Student: One histidine stands out on this target, the Phage-Barnase-EndoU-ColicinE5/D-RelE like nuclease 2 domain-containing protein. It sits in a loop just after a helix, close to an arginine. What meets it in the starting design, a minibinder of three helices?
Target sequence: MLFVDYEGRNIRLSEERWKHIQERHPETVGKEKFIEETISMPDFIQEGNKGELIAIRKYKKTPITENKYFVVVYKLQKTDGFLITSYFTRRPSFRRKLIWKK
Starting binder sequence: MSRRERRLRAALRRFRELRRRAIAAINSGDEKALSKVFDELDGFRPDDDELADAALAVMVEVFDRLQEVKAAKQ

The predicted pose of the binder on its target:
């Protein structure tokens, strides 16, 4: 699968990686649209300690009622990148460096 | 000791275990060990933000090593 991030960069997600994400985060089964929306139209982007990007979008309705945030963790190579993981959470860490906000 | 403190202590013990296994897997280059510890780090959701950030960093290191090992096998 191929997604486009908030700056227009191509982000790859292999079928193998997507299968692992769904196994580990079963609430994401069939929720590719949340990945697409969050990575292209996040509410904000954080930077992790290893330079990864963390796209975050808050939703009014989610598969887990208390977990209103969807998170996409991805990493860039030059002008494109790859998706590492995604999941729903109650609250993201607010200690990370904020590098973009809508 | 409060419930919050007990949860934090348990989370710290779990993280130390995961980090130890991650270091060993990175050093060995064992794809199965890397994949297993990555999945466990991916599922590790502590309430403490500092711990959550540290765990994410370790997970990314494991992921990088796993991709490196897979590429070497292709």
């Amino acid at each position: 699968m191929l997604f486009v991030d908030y700056e227009g960069r191509n982000i790859r997600l292999s079928e193998e990686r997507w299968k692992h994400i769904q196994e580990r985060h079963p609430e994401t089964v069939g929720k590719e649209k949340f990945i697409e929306e969050t990575i292209s139209m996040p509410d904000f982007i954080q930077e992790g300690n290893k330079g990864e990007l963390i796209a975050i979008r808050k939703y009014k309705k989610t598969p887990i009622t208390e977990n209103k945030y969807f998170v996409v963790v991805y990493k860039l190579q030059k002008t494109d990148g790859f998706l590492i993981t995604s999941y729903f959470t109650r609250r993201p860490s607010f200690r990370r460096k904020l590098i973009w906000k809508k | 000791m409060s419930r919050r403190e007990r949860r934090l202590r348990a989370a710290l013990r779990r993280f130390r275990e995961l980090r130890r296994r991650a270091i060993a897997a990175i050093n060995s280059g064992d794809e199965k060990a890397l994949s297993k510890v990555f999945d466990e780090l991916d599922g590790f959701r502590p309430d403490d933000d500092e711990l959550a950030d540290a765990a994410l960093a370790v997970m990314v290191e494991v992921f990088d090593r796993l991709q490196e090992v897979k590429a070497a096998k292709q």

Tutor: That histidine is the target's H25. The binder's D42, on helix 2, hydrogen-bonds to it and to T85 on a neighbouring strand. Helix 2 also lies near the target's R17 and R24, while helix 3 reaches strand residues such as V73 and I84 and the loops holding K50 and R90 to R96. Much of this surface is positively charged. Everything here is computed, structures and outcomes alike: a prediction model's judgement of the interface, not a laboratory test, makes a mutant better or worse.

Student: Start with D42, then. It packs on the target's R24, H25 and T85 and hydrogen-bonds to the last two. What does D42S do?

Tutor: Predicted binding is sharply reduced, so the starting design remains the running best. S42 keeps only a hydrogen bond from its backbone to H25. Serine is polar but smaller and uncharged, and it probably cannot replace the aspartate's paired contacts with H25 and T85.

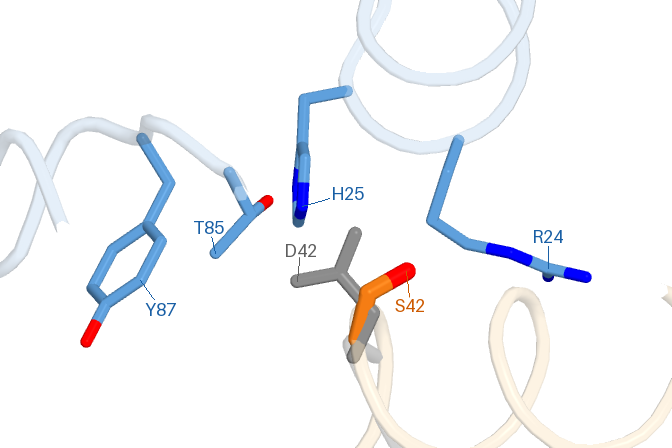
Close-up of D42S, with the old side chain gray, the new one orange and the target's R24, H25, T85 and Y87 blue. Throughout, dashed lines are the polar contacts of just the one model drawn; the description keeps to bonds found in a majority of the models.

Student: Now a triple mutant, F38N/D42L/E61W. On helix 2, F38 packs on the target's R17 and I84, and D42 has the contacts just described. On helix 3, E61 packs on K50 and forms a salt bridge with it.

Tutor: The modelled interface deteriorates badly, and the running best stays put. N38 has only a light contact with R17, and W61 has no steady partner. L42 packs on R17, H20 and R24, but its side chain cannot hydrogen-bond; only its backbone reaches H25. Losing polar contacts at 42 and greasy ones at 38 may both hurt, though the triple cannot divide the blame.

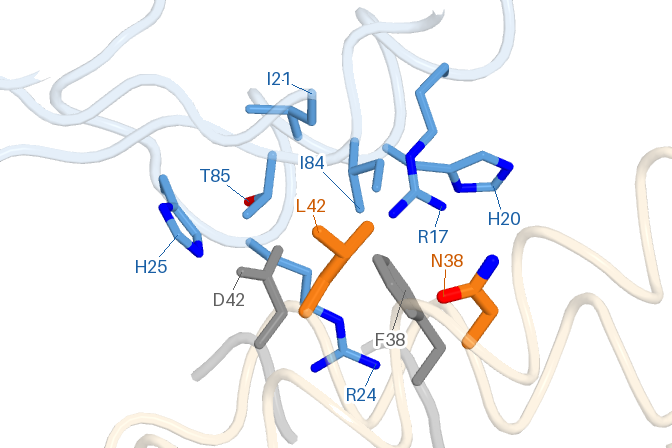
Close-up of F38N and D42L beside the target's R17, H20, I21, R24, H25, I84 and T85.

Student: Next is S35M/E50Q/E61M. S35, on helix 2, lightly touches the target's H20. E50, at the start of helix 3, packs on R95, and E61 still pairs with K50.

Tutor: Predicted binding is essentially unchanged, so these mutations are not carried forward. M35 packs more fully on H20, Q50 still packs on R95, and M61 packs on K50 without the salt bridge. Perhaps the gain in packing offsets the lost charge pair, but only the sum is known.

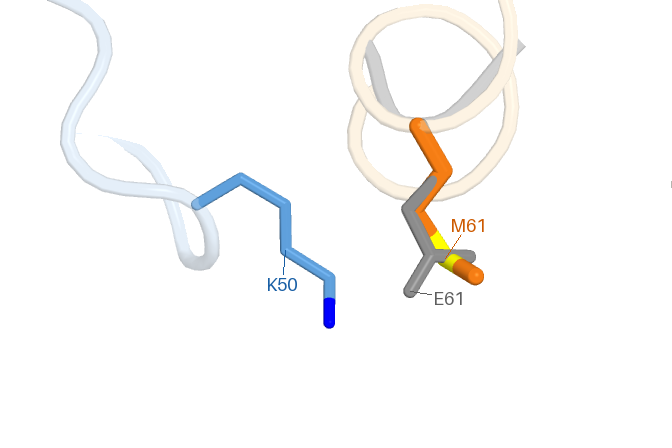
Close-up of E61M beside the target's K50.

Student: What about L56Q alone? L56 is in helix 3 and packs on I54 and V73, two strand residues of the target.

Tutor: The modelled interaction gets stronger, and L56Q joins the running best. Q56 gives up I54 but still packs on V73, and it hydrogen-bonds to the target's E52 and R96. A likely reason is that this greasy patch has charged neighbours, which glutamine can engage and leucine cannot.

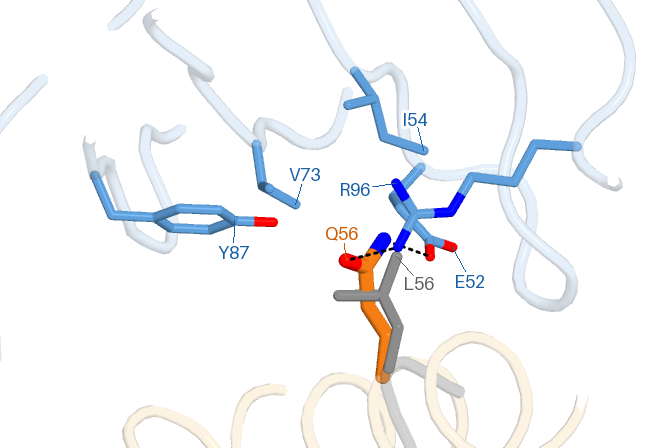
Close-up of L56Q beside the target's E52, I54, V73, Y87 and R96.

Student: Back to helix 2 with D42A. In the new running best, D42 still packs on and hydrogen-bonds to the target's H25 and T85.

Tutor: This mutant is predicted to bind more weakly, so D42 stays. A42 only grazes R24, H25 and T85. Alanine's small, nonpolar side chain can make neither hydrogen bond, which probably explains the loss.

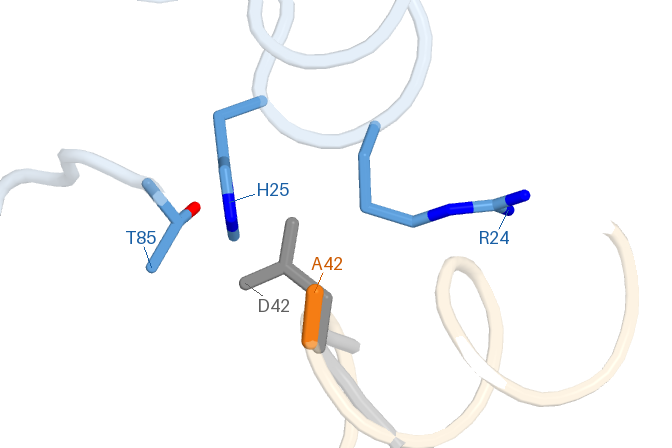
Close-up of D42A beside the target's R24, H25 and T85.

Student: Then R7E/E50A/A57S. R7, on helix 1, has no steady target contact. E50 packs on the target's R95, and A57, on helix 3, packs on K50.

Tutor: There is no real change in predicted binding, and the running best is kept. E7 still touches nothing steadily, A50 still packs on R95, and S57 still packs on K50. With those contacts so alike, a flat result is unsurprising.

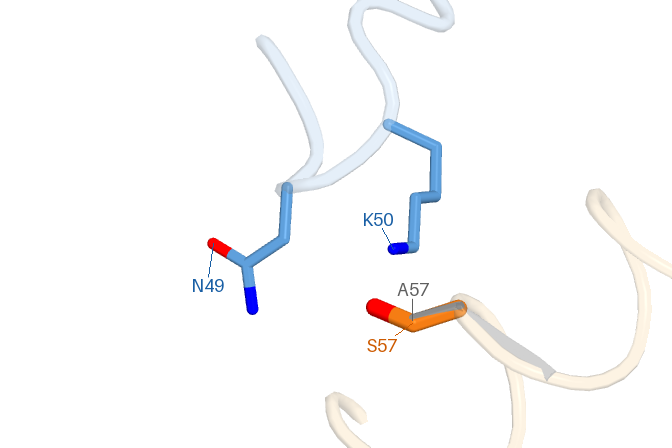
Close-up of A57S, from the triple mutant, beside the target's N49 and K50.

Student: Does M59L matter? M59 is on helix 3 and packs on the target's T85.

Tutor: Predicted binding holds level, and M59 is retained. L59 makes only light contact with I84 and T85. Both side chains are nonpolar and similar in size, so the swap probably costs little.

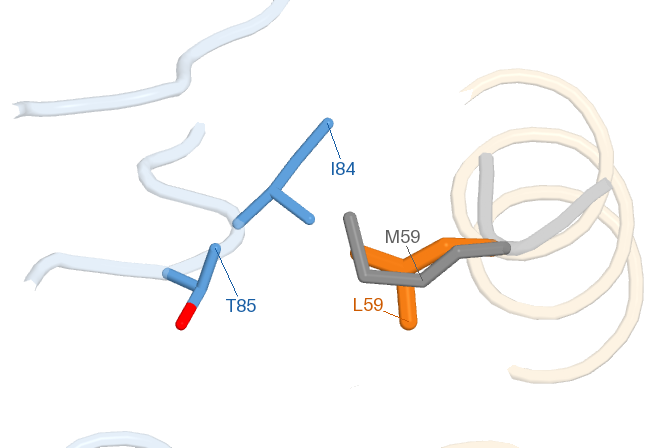
Close-up of M59L beside the target's I84 and T85.

Student: Another triple: D42E/E61R/F63Y. D42 bonds to H25 and T85, E61 pairs with K50, and F63, on helix 3, packs on the target's F82 and I84.

Tutor: The modelled interaction becomes far weaker, and none of the three is carried forward. E42 forms a salt bridge with R17 and keeps a hydrogen bond to T85, but loses the one to H25. R61 puts a positive charge near the positive K50, a plausible source of repulsion. Y63 still packs on F82 and I84, and adds R17. The mutations came together, so their shares are unknown.

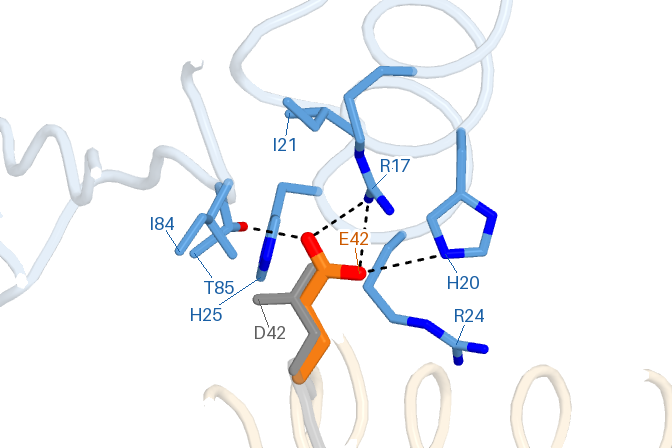
Close-up of D42E, from the triple mutant, beside the target's R17, H20, I21, R24, H25, I84 and T85.

Student: Try A57S by itself, with A57 packing on the target's K50.

Tutor: Predicted binding is unchanged, and A57 stays in the running best. S57 packs on K50 as well. The two side chains are both small, so this spot probably has little preference between them.

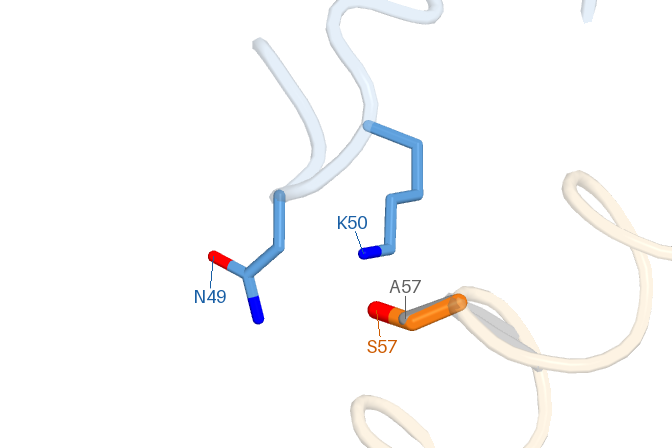
Close-up of the single mutation A57S beside the target's N49 and K50.

Student: And R45Q? R45 lies in the loop between helices 2 and 3 and packs on the target's Y87.

Tutor: The prediction barely moves, so R45 is kept for now. Q45 only brushes H25 and Y87. The arginine's packing seems to contribute little, since thinning it has no clear cost.

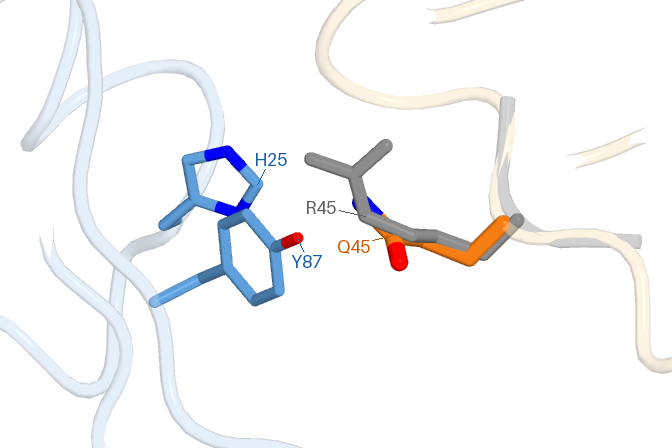
Close-up of R45Q beside the target's H25 and Y87.

Student: E40D shortens an acid on helix 2. E40 has no steady contact with the target.

Tutor: Predicted binding is about the same, and E40 remains. D40 does gain a salt bridge with the target's R24, but the binder's K36 now sits near R24 too, like charge facing like. That may cancel the benefit.

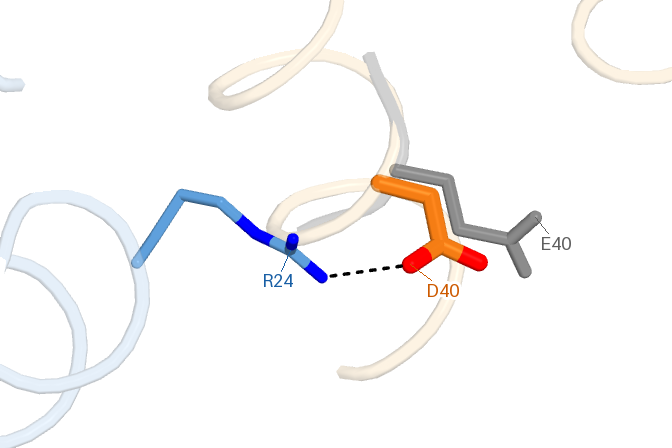
Close-up of E40D beside the target's R24.

Student: What if E50A is made alone? E50 packs on the target's R95.

Tutor: The modelled interface is no better and no worse, so E50 stays. A50 still packs on R95. The acid's charge appears dispensable here, perhaps because packing is the only contact it makes.

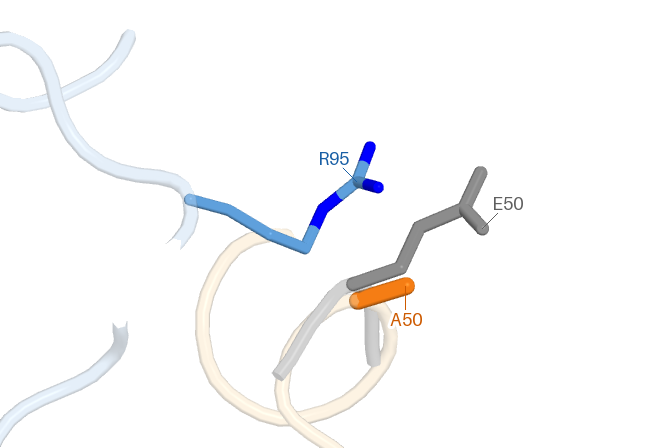
Close-up of the single mutation E50A beside the target's R95.

Student: S35N is next, with S35 lightly touching the target's H20.

Tutor: Predicted binding stays level, and the running best keeps S35. N35 packs on H20 more fully, but that extra contact seems too small to register.

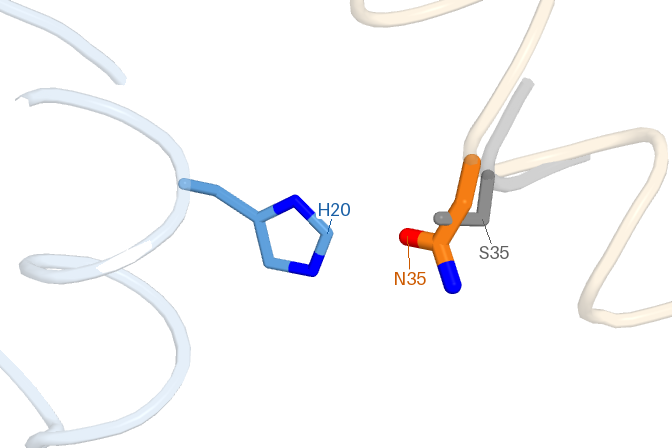
Close-up of S35N beside the target's H20.

Student: Consider D42E/Q56N/E61P. D42 holds H25 and T85, Q56 hydrogen-bonds to E52 and R96 while packing on V73, and E61 pairs with K50.

Tutor: Predicted binding collapses, and all three mutations are dropped. The model cannot place this binder reliably, so there are no new contacts to interpret. Proline usually disrupts a helix, and E61 lies within helix 3, so P61 is a suspect, but nothing separates it from the other two.

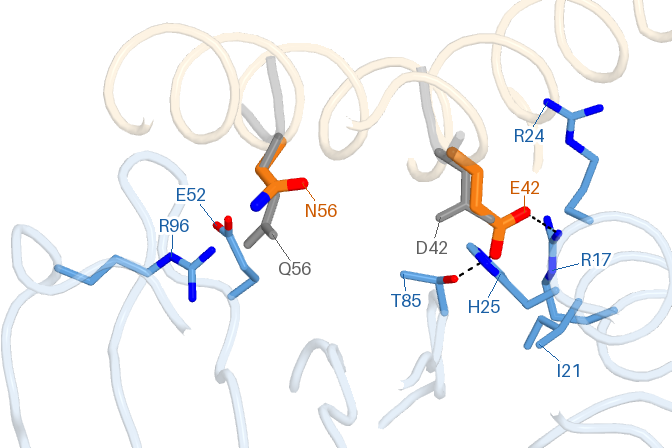
Close-up of D42E and Q56N, from the triple mutant, beside the target's R17, I21, R24, H25, E52, T85 and R96.

Student: Near the end of helix 3, K70 forms a salt bridge with the target's E16 but also sits close to R17. What does K70N do?

Tutor: It leaves predicted binding unchanged, and K70 is kept. N70 has no steady target contact. Losing the attraction to E16 may be balanced by losing the repulsion from R17.

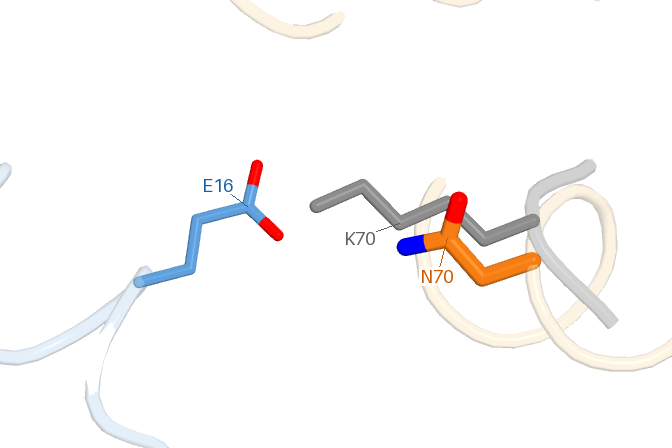
Close-up of K70N beside the target's E16.

Student: Now S35Q/R45Q/Q67E. S35 touches H20 lightly, R45 packs on Y87, and Q67, on helix 3, has no steady target contact.

Tutor: The modelled interface improves, and all three mutations join L56Q in the running best. Q35 packs on H20, Q45 just brushes H25 and Y87, and E67 forms a salt bridge with the target's R17. R45Q alone is neutral, so E67's opposite charge is a reasonable suspect, but neither it nor Q35 is tested alone.

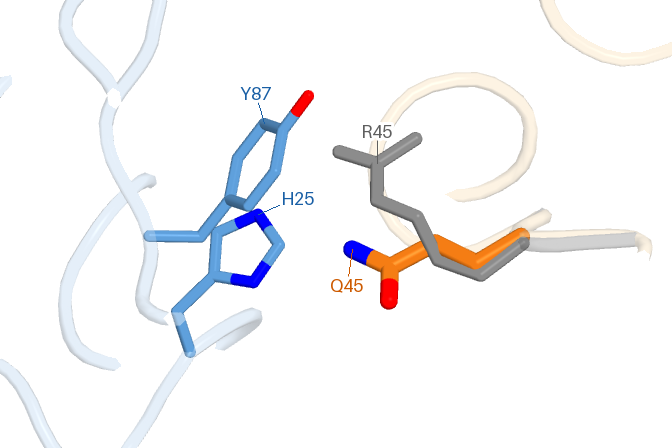
Close-up of R45Q, from the triple mutant, beside the target's H25 and Y87.

Student: On that background, take D39E/D53L/E61H. D39, on helix 2, hydrogen-bonds to H20 and, through its backbone, to R24. D53, on helix 3, hydrogen-bonds to S93 and forms salt bridges with R95 and R96. E61 pairs with K50.

Tutor: This mutant is predicted to bind much more weakly, and the running best stands. E39 keeps H20 and gains a salt bridge with R24, but sits near the target's acidic E23. L53 packs on R95 and R96 without any charge pairing, and H61 scarcely meets K50. Losing the acid at 53 is a plausible cost, though not an isolated one.

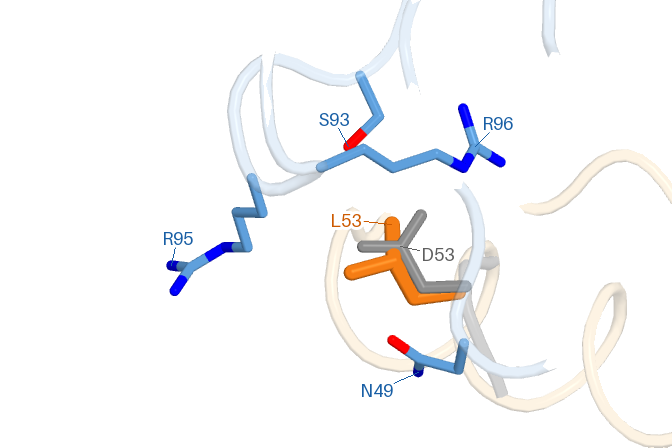
Close-up of D53L, from the triple mutant, beside the target's N49, S93, R95 and R96.

Student: Which design comes out on top?

Tutor: The one carrying S35Q/R45Q/L56Q/Q67E, which is predicted to bind more tightly than the starting design.
Final binder sequence: MSRRERRLRAALRRFRELRRRAIAAINSGDEKALQKVFDELDGFQPDDDELADAAQAVMVEVFDRLEEVKAAKQ

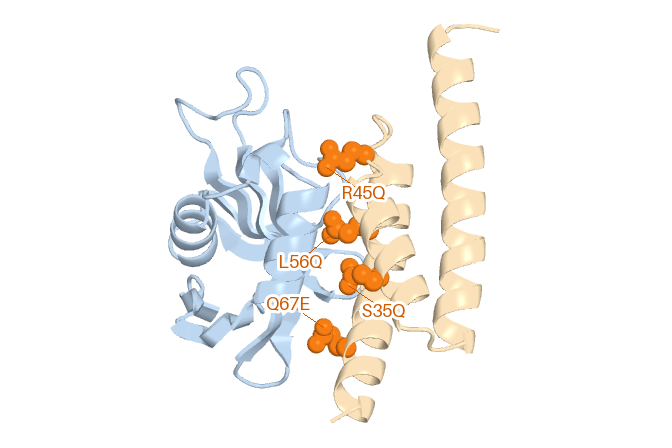
The whole final complex, target pale blue and binder pale orange, with the side chains that differ from the start as orange spheres.

Student: So what does this target want from a binder?

Tutor: The predictions favor, above all, a short acid at 42 that bonds to both H25 and T85. Serine and alanine each fail there alone, while leucine and glutamate appear only in failing combinations. At 56 they favor glutamine, which reaches E52 and R96 and still packs on V73.

Acids also suit the basic surface: D49 and D53 face the arginines of the 90s loop, and E67 faces R17, though none is tested singly. F38 and F63 supply greasy contact with I84, and replacing either occurs only in failing triples. At 61, methionine is tolerated in one combination, so the salt bridge with K50 may not be essential; arginine, proline and histidine there remain suspects.

Positions 45, 50, 57, 59 and 70 tolerate the single changes tried, so they look like poor places to seek large gains. What to avoid is trading D42's paired hydrogen bonds for bulk or grease, placing positive charge beside K50, and assuming that any added contact will help: D40 gains a salt bridge and N35 gains packing, yet neither improves the prediction.